The target is the flagellar protein FlhE from Halomonadaceae, and the binder is a nanobody, a single antibody domain that reaches its target mainly through three loops, CDR1 to CDR3. The chemical problem is a mixed surface: exposed loops rich in proline and alanine, which offer nonpolar contact, lie among acidic side chains that call for a polar or charged partner. A good binder has to satisfy both. Every structure and every outcome described here is computed; none was measured in an assay.

Target sequence: MLSWLLRGRLLLSPVLLTGCLLAGLTGNAQATPGSWSSQIPGLMVAMSDRASASQNATPPAAANNVESAQLGRIHWQFQYPPGALLNAWLCHPEQCVALTGMRGTTTALAGFAADAPLHFRFALRPGQRPVRVQGLQMIVNYQ

Starting binder sequence: EVQLVESGGGLVQAGGSLRLSCVASGIIPSKRSIAWYRQPPGNERDWVATIRGSTTRYADSVKGRFTVSRDNAKNTLYLQMNSLEPEDTATYYCWDMRNDIWGQGTLVTVSS

The two are predicted to dock like this:
């Protein structure tokens, strides 16, 4: 009776705990966090049926370890006249994400390659007059 | 400064295959993201595929037909294109994402 209870408890407890600890240690050794920022020239947005693209924001040469990193949180902002209605996106080469408002943060590109340039796209809502978008900025975290 | 030169484009019948090459003038780190893009006549450049280390990613329109690979000893990337369709007609570019460097492009024409 005593030998059966000890065997059952020993098999379940020590092996599972050891396995979890080893997995947790390997997950933390690969990331080297960093950030970079960019200011992008303004652009005229004149079309509603297709987007106007900003110039690329490319990681600067001084951005350490960006080739081995993944995107994290991105802080973004731009400005356009009050009352204008635009659709806006932040684009990685492989995917764009919709933006709401004139400033915010997004993690929707998290896990994508961090060595790629990013840019904004804008389109007029139907019936809007052409509008200039200015003050394009981003802060890009990577890990 | 690295330069990229594409080659291997040409005229091919629908259902055919081509292999494009992108030769770099210098060493490209194996973890550097390099992409293939294409520009159909009169249209914007479209993303086709990306390679970063051993990881590859593809646009939905080319999955299962196109394969990207790298030969680090030759500083060369390849795009193997199978089951080509007339809609694949474009100028194909390779792009070093980190340095924002494009090649000059190679024209692929797929006839029906």
């Amino acid at each position: 009776m005593l030998s059966w209870l000890l065997r059952g408890r020993l098999l379940l407890s020590p092996v599972l705990l050891t396995g979890c600890l080893l997995a947790g240690l390997t997950g933390n050794a690969q990331a080297t966090p960093g950030s970079w920022s960019s200011q992008i020239p303004g652009l005229m947005v004149a079309m509603s049926d297709r987007a106007s693209a900003s110039q690329n924001a490319t990681p600067p040469a001084a951005a350490n370890n960006v080739e081995s990193a993944q995107l994290g949180r991105i802080h973004w902002q731009f400005q356009y006249p009050p009352g204008a209605l635009l659709n806006a996106w932040l684009c990685h080469p492989e995917q764009c994400v919709a933006l709401t408002g004139m400033r915010g943060t997004t993690t929707a590109l998290a896990g994508f390659a961090a060595d790629a340039p990013l840019h904004f796209r804008f389109a007029l809502r139907p019936g809007q007059r052409p509008v200039r978008v200015q003050g394009l900025q981003m802060i890009v975290n990577y890990q | 400064e690295v330069q990229l030169v594409e080659s291997g484009g040409g005229l091919v019948q629908a259902g055919g295959s081509l292999r494009l090459s992108c030769v770099a003038s210098g060493i490209i780190p194996s973890k550097r993201s390099i992409a293939w893009y294409r520009q159909p006549p009169g249209n914007e450049r479209d993303w086709v595929a990306t390679i970063r280390g051993s990881t590859t990613r593809y646009a939905d329109s080319v999955k299962g037909r196109f394969t990207v690979s790298r030969d680090n000893a030759k500083n060369t990337l390849y795009l193997q294109m199978n089951s080509l369709e007339p809609e694949d007609t474009a100028t194909y570019y390779c792009w070093d994402m980190r340095n924002d460097i494009w090649g000059q492009g190679t024209l692929v024409t797929v006839s029906s």

Residues are numbered sequentially along each chain. On the target, the nonpolar part of the site includes P59, P60, P93, A116 and P117, the acidic part E67, E94 and D115, with R121 a basic residue at the edge. In the starting binder, CDR1 residue S33 hydrogen-bonds to D115. In CDR2, T50 hydrogen-bonds to E94, R57 forms a salt bridge with it, and R52 reaches the backbone of V66, E67 and A69. In CDR3, W95 and M97 cover P93, while R98 pairs with E67.

The first candidate carries T50N/R57N/R98T. T50 and R57 both engage E94 on the target, and R98 combines a salt bridge to E67 with hydrogen bonds to the backbone of P59 and P60. The candidate ranks lower than the starting design, which remains the incumbent. The model gives no reliable placement for the new side chains. A likely reason is lost charge, since two arginines that faced acidic residues are replaced by neutral side chains, though the three effects can't be separated.

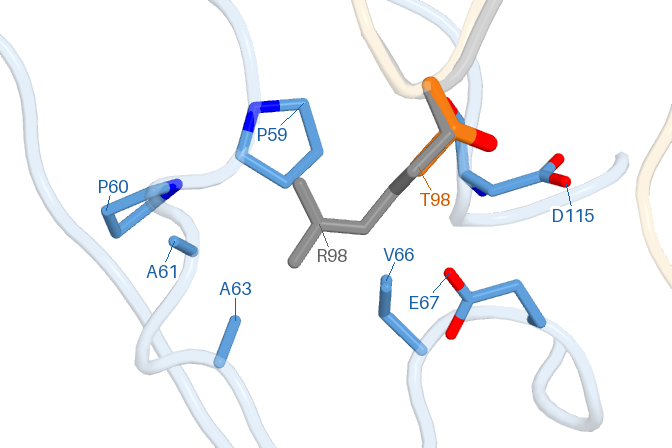
R98T laid onto the earlier design's pose, with the old side chain gray, the new one orange and target residues including P59, P60 and E67 blue. In every panel, a dashed line is a polar contact in that particular model; the text follows the consensus of the predictions, so the two can differ.

The next candidate has a single substitution in CDR3, M97W. M97 packs against P93 and A116. With tryptophan there, the modelled interface improves greatly, and M97W is carried forward in a new incumbent. W97 now covers H92, P93, E94, D115, A116 and P117 and hydrogen-bonds to D115. Y37 also gains packing on P93, while S33 loses its backbone hydrogen bond to D115 but keeps the other. The gain probably reflects the larger aromatic surface laid over a proline-rich patch.

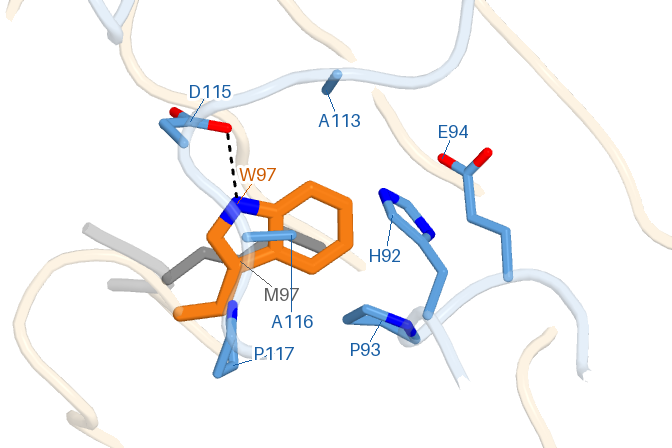
M97W with target residues including P93, D115, A116 and P117.

S33K/T50Y/R57Y changes three positions that face acid on the target: S33 hydrogen-bonds to D115, T50 hydrogen-bonds to E94, and R57 forms a salt bridge with E94 while packing on it and on F112. The combination is predicted to destabilize the complex severely, so the incumbent stands. No trustworthy contacts can be read for the new residues. Bulk may be part of the problem, as all three positions receive large side chains, two of them in place of small ones.

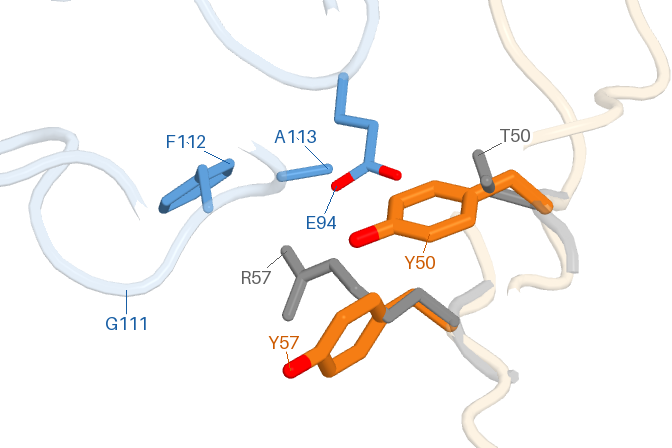
R57Y and T50Y laid onto the earlier design's pose, with target residues including E94 and F112.

K31T/R32H/W97R spans CDR1 and CDR3. K31 has only marginal contact with the target, R32 forms a salt bridge with E67, and W97 covers the patch from H92 to E94 and D115 to P117. The modelled interaction becomes far weaker, and nothing is kept. The binder settles into a different pose in which T31 and H32 make no lasting contact, while R97 pairs with E67 and hydrogen-bonds to the backbone of P60, A61 and A63. Those polar contacts evidently do not make up for what is lost, perhaps because the tryptophan's broad nonpolar cover is gone.

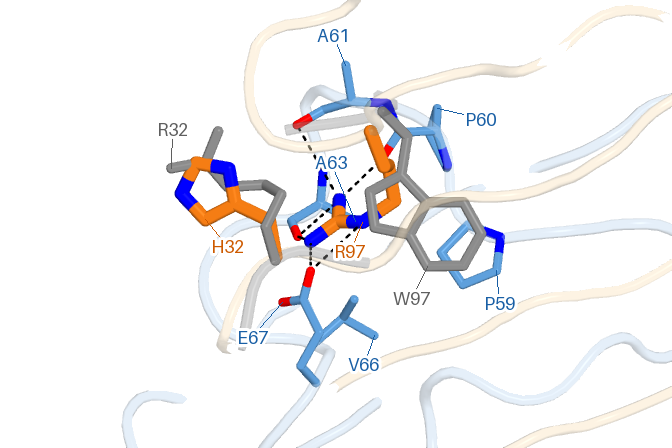
W97R and R32H, with the old binder laid onto the new pose and target residues including P60, A61 and E67.

R32F/S33G/T50K again touches residues that meet acidic groups: R32 pairs with E67, S33 hydrogen-bonds to D115 and T50 to E94. The candidate ranks much lower, and the incumbent is unchanged. The new side chains have no dependable placement. Phenylalanine cannot form a salt bridge and glycine has no side chain to offer D115, which may explain some of the loss; a lysine facing E94 might have looked favorable, but its own effect is hidden within the group.

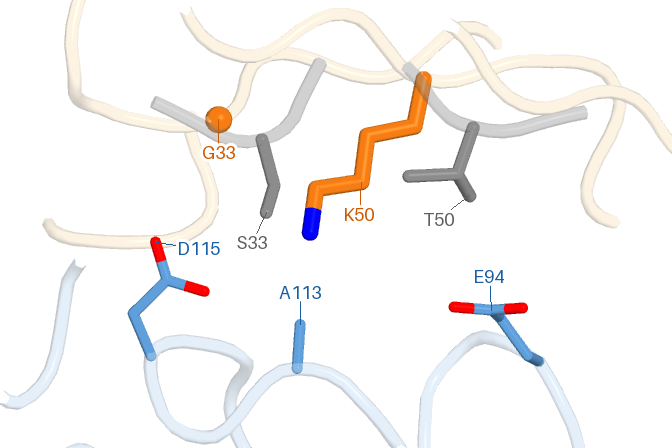
T50K and S33G with target residues E94, A113 and D115.

R32S tests one of those positions alone. R32 contributes its salt bridge to E67. The substitution brings a clear predicted loss and is not adopted. S32 makes no stable contact with the target. Elsewhere R52 gains a salt bridge with D115 and W97 gains packing on A113, yet these do not compensate. The simplest inference is that a short, neutral serine cannot replace the charge pairing with E67.

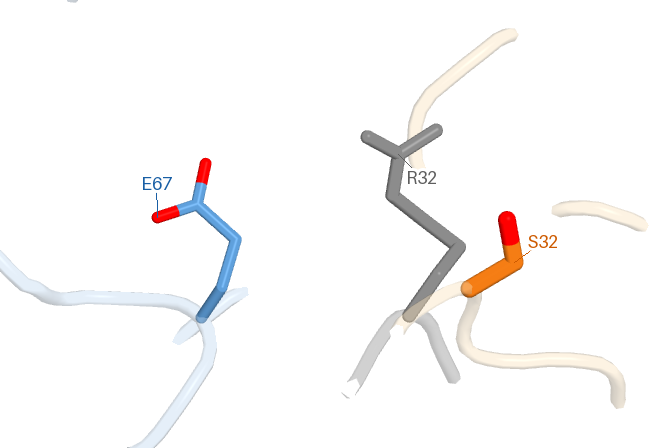
R32S with target residue E67.

S33A/W97R/R98Q combines CDR1 with two neighbors in CDR3. S33 hydrogen-bonds to D115, W97 covers the proline-rich patch, and R98 packs on P59 and hydrogen-bonds to the backbone of P59 and P60. The modelled interface deteriorates sharply, leaving the incumbent in place. The prediction does not settle where the new residues go. Alanine removes a hydrogen-bonding group and arginine removes an aromatic surface, so either could contribute.

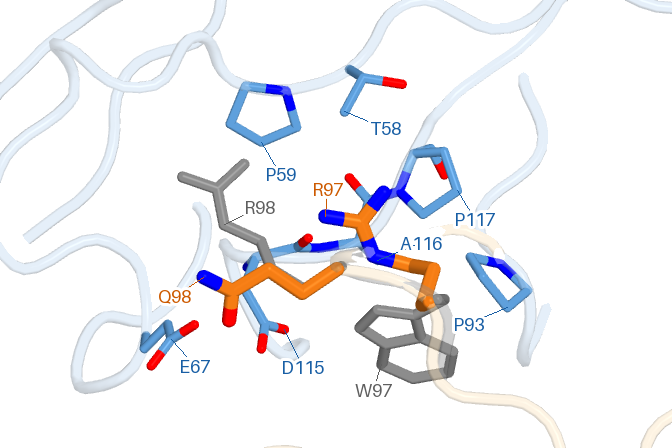
W97R and R98Q laid onto the earlier design's pose, with target residues including P59, P93 and A116.

K31D/W97R/R98A pairs a charge reversal at the lightly engaged K31 with changes to W97, which packs broadly around P93 and P117, and R98, which holds the backbone of P59 and P60. It falls far behind the incumbent and is set aside. No new contacts can be assigned with confidence. An aspartate at position 31 would sit near E67 and D115, where like charges should repel, but the CDR3 changes could equally be responsible.

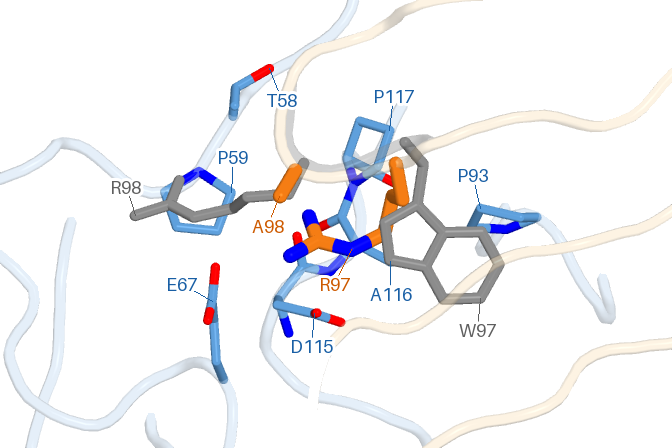
W97R and R98A laid onto the earlier design's pose, with target residues including P59, D115 and P117.

P29S/K31D/W97R leaves R98 intact. P29 has no lasting contact with the target, K31 only grazes it, and W97 retains its wide contact and its hydrogen bond to D115. The complex is predicted to be much less stable, and the incumbent carries on. Again the pose is too uncertain to show what the new residues do. Loss of the aromatic ring is a plausible contributor, since W97 is the only one of the three with substantial contact.

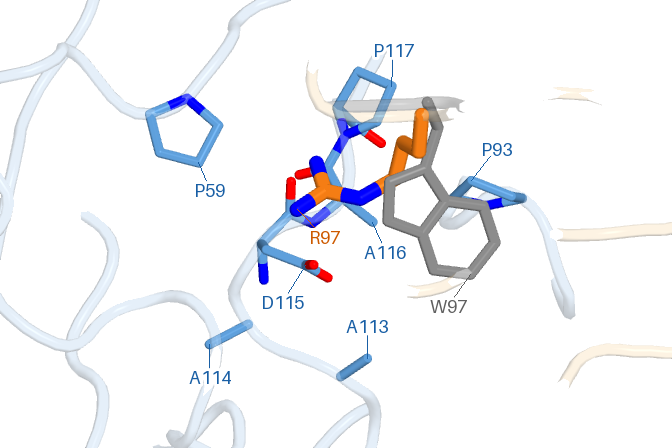
W97R laid onto the earlier design's pose, with target residues including P93, D115 and P117.

R52A/W97K/R98V alters three well-connected positions. R52 hydrogen-bonds to the backbone of V66, E67 and A69 and packs on S68 and A113; W97 covers the proline-rich patch; R98 engages P59 and P60. A large predicted loss follows, and none of the substitutions is retained. The model does not place the replacements reliably. Alanine and valine cannot form the side-chain hydrogen bonds that the two arginines provide, which fits the result without dividing the blame.

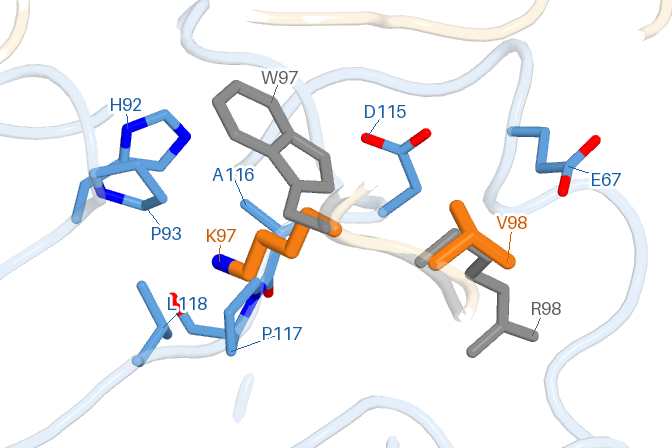
W97K and R98V laid onto the earlier design's pose, with target residues including E67, P93 and P117.

I34M/R52K/W95M mixes a quiet position with two that make contact. I34 has no stable target contact, R52 makes the backbone hydrogen bonds just described, and W95 packs on P93 and P117. The modelled interaction gets stronger, by a plain margin, and all three substitutions join the incumbent. The pose shifts: K52 hydrogen-bonds to the backbone of E67 and forms a salt bridge with D115, M95 keeps only P117, and M34 still touches nothing lastingly. E44 exchanges its salt bridge with R121 for contacts at S52 and A53, G42 gains a backbone hydrogen bond to R50, and Y37 loses its contacts with P93. K52's retained positive charge suits D115, but the gain belongs to the set.

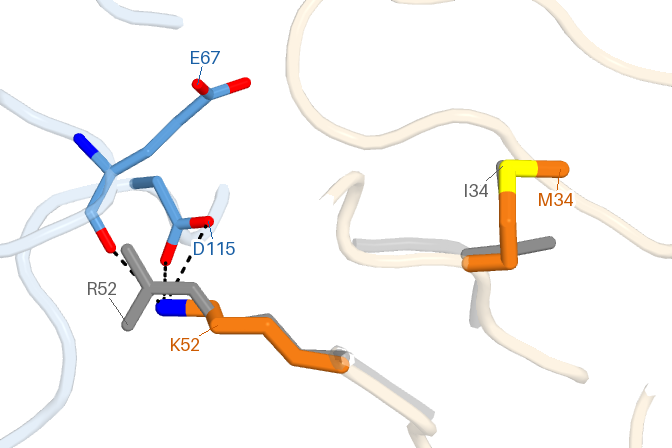
R52K and I34M, with the old binder laid onto the new pose and target residues E67 and D115.

R57S/W97D/D100N starts from that shifted pose. R57 forms a salt bridge with E94, W97 packs on P93, D115, A116 and P117, and D100 packs on T58. The candidate drops far below the incumbent, which is kept. No firm placement emerges for the new side chains. An aspartate at position 97 would bring negative charge close to D115 in place of a nonpolar ring, a likely though unproven source of trouble.

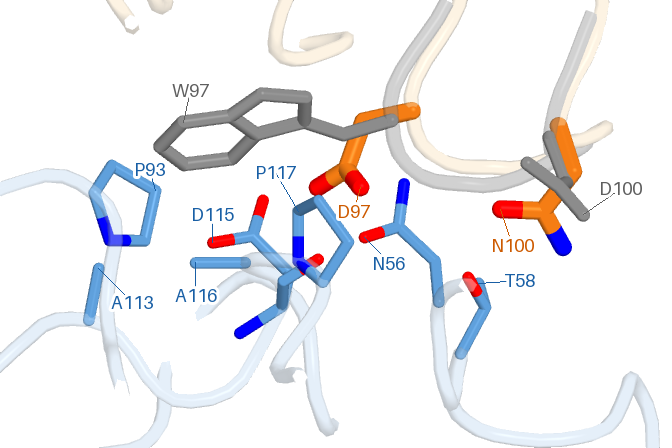
W97D and D100N laid onto the earlier design's pose, with target residues including T58, P93 and D115.

K31S stands alone. In the current pose K31 has no steady contact with the target. The substitution leaves the predicted ranking essentially unchanged, so it is not carried forward. S31 makes only slight contact with E67. Little was at stake at this position, which fits the neutral outcome.

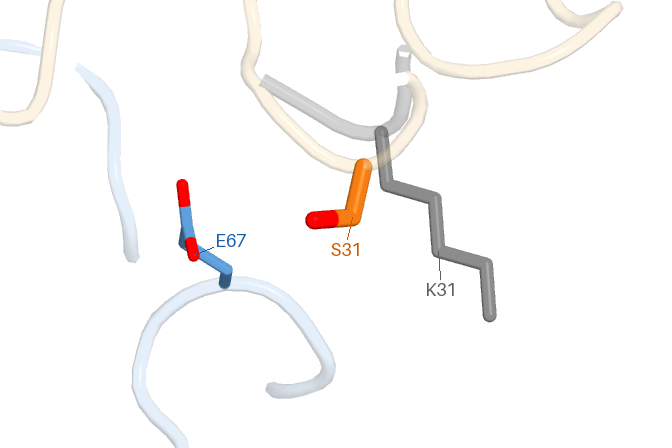
K31S with target residue E67.

W97R is now examined without companions. W97 packs on P93, D115, A116 and P117. The modelled interface deteriorates greatly, and the tryptophan stays. R97 has no reliable pose, so its contacts remain unknown. Arginine can carry charge to D115 but lacks the aromatic surface for the neighboring prolines and alanine, and here the loss can be assigned to this substitution alone.

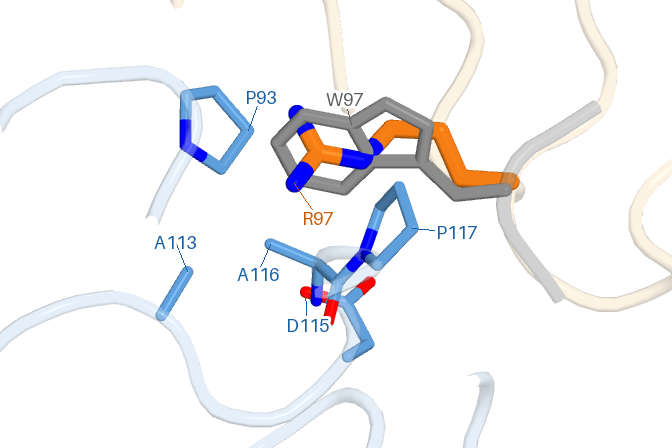
W97R laid onto the earlier design's pose, with target residues including P93, A116 and P117.

R98A does the same for the neighboring residue. R98 hydrogen-bonds to the backbone of P59, P60, A61 and A63 and packs on A61, V66 and E67. Its replacement is predicted to weaken binding greatly, and R98 is retained. A98 makes only slight contact with T58; E44 loses its contacts with S52 and A53, and D100 its packing on T58. Alanine is too short and nonpolar to replace arginine's hydrogen bonds.

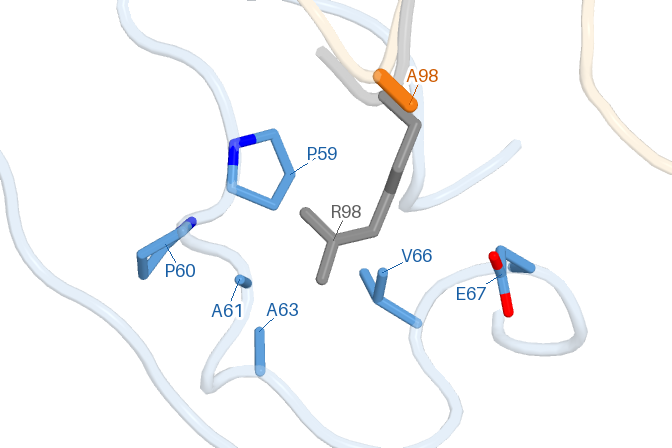
R98A with target residues including P59, P60, A61 and E67.

R57P/M95K/R98I changes R57, which pairs with E94, M95, which packs on P117, and R98, with its network along P59 to A63. The candidate ranks far lower, and the incumbent is untouched. The new contacts cannot be resolved. Isoleucine offers bulk but no hydrogen bonds, in keeping with the R98A result, although the other two substitutions may add to the loss.

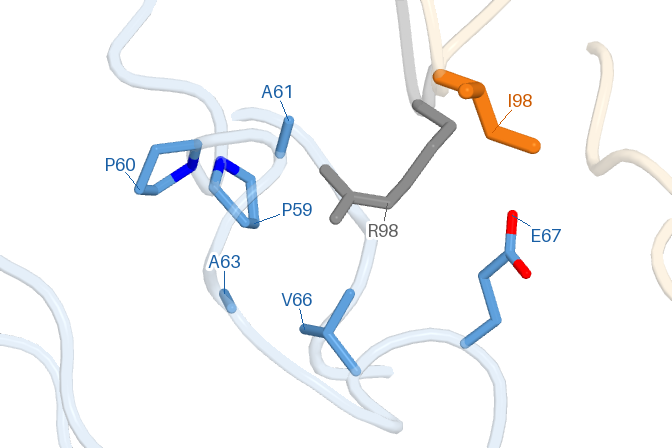
R98I laid onto the earlier design's pose, with target residues including P60, A63 and E67.

K31S/N99R/D100S brings K31S back with two CDR3 changes. K31 and N99 have no steady target contacts, while D100 packs on T58. The complex is predicted to be more stable, by a plain margin, and all three substitutions are carried forward. S100 keeps the packing on T58 and adds a hydrogen bond to it; S31 touches E67 slightly, and R99 has no lasting contact. Since K31S alone was neutral, the gain more likely involves N99R, D100S or both, and the new hydrogen bond is one possible source.

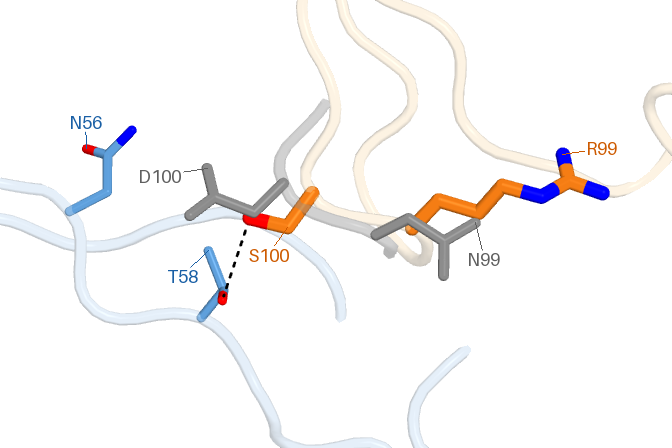
D100S and N99R with target residues N56 and T58.

This last incumbent is the best design overall, predicted to be far better than the starting one. It carries K31S, I34M, R52K, W95M, M97W, N99R and D100S.

Final binder sequence: EVQLVESGGGLVQAGGSLRLSCVASGIIPSSRSMAWYRQPPGNERDWVATIKGSTTRYADSVKGRFTVSRDNAKNTLYLQMNSLEPEDTATYYCMDWRRSIWGQGTLVTVSS

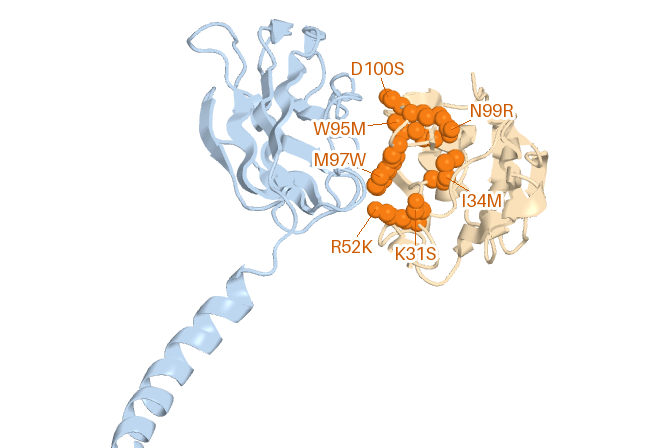
The whole final complex, with the target pale blue, the binder pale orange and the side chains that differ from the start shown as orange spheres.

Taken together, the predictions favor a binder that sets a broad aromatic residue against P93, A116 and P117 and surrounds it with well-placed polar and positive groups. Position 97 wants tryptophan: it far outranks methionine, and arginine alone in its place is very costly. Lysine and aspartate also appear only in much weaker candidates, though always in company. Position 98 wants arginine, whose side chain reaches the backbone of P59 to A63; alanine alone fails badly, and no candidate replacing it with threonine, glutamine, valine or isoleucine does well. Position 32 favors arginine to pair with E67.

Other lessons are less certain. Serine at 33 is the safer choice for meeting D115, since lysine, glycine and alanine were seen only in poor combinations. Lysine at 52, methionine at 95 and serine at 100 belong to successful groups, so their separate worth is unknown. T50 and R57 faced E94 early on, and every candidate changing them ranks lower, but always with other changes, and neither is among the main contacts of the final design. Position 31 tolerates serine. What to avoid, above all, is trading the tryptophan at 97 for a charged side chain, or the arginines at 32 and 98 for short neutral ones.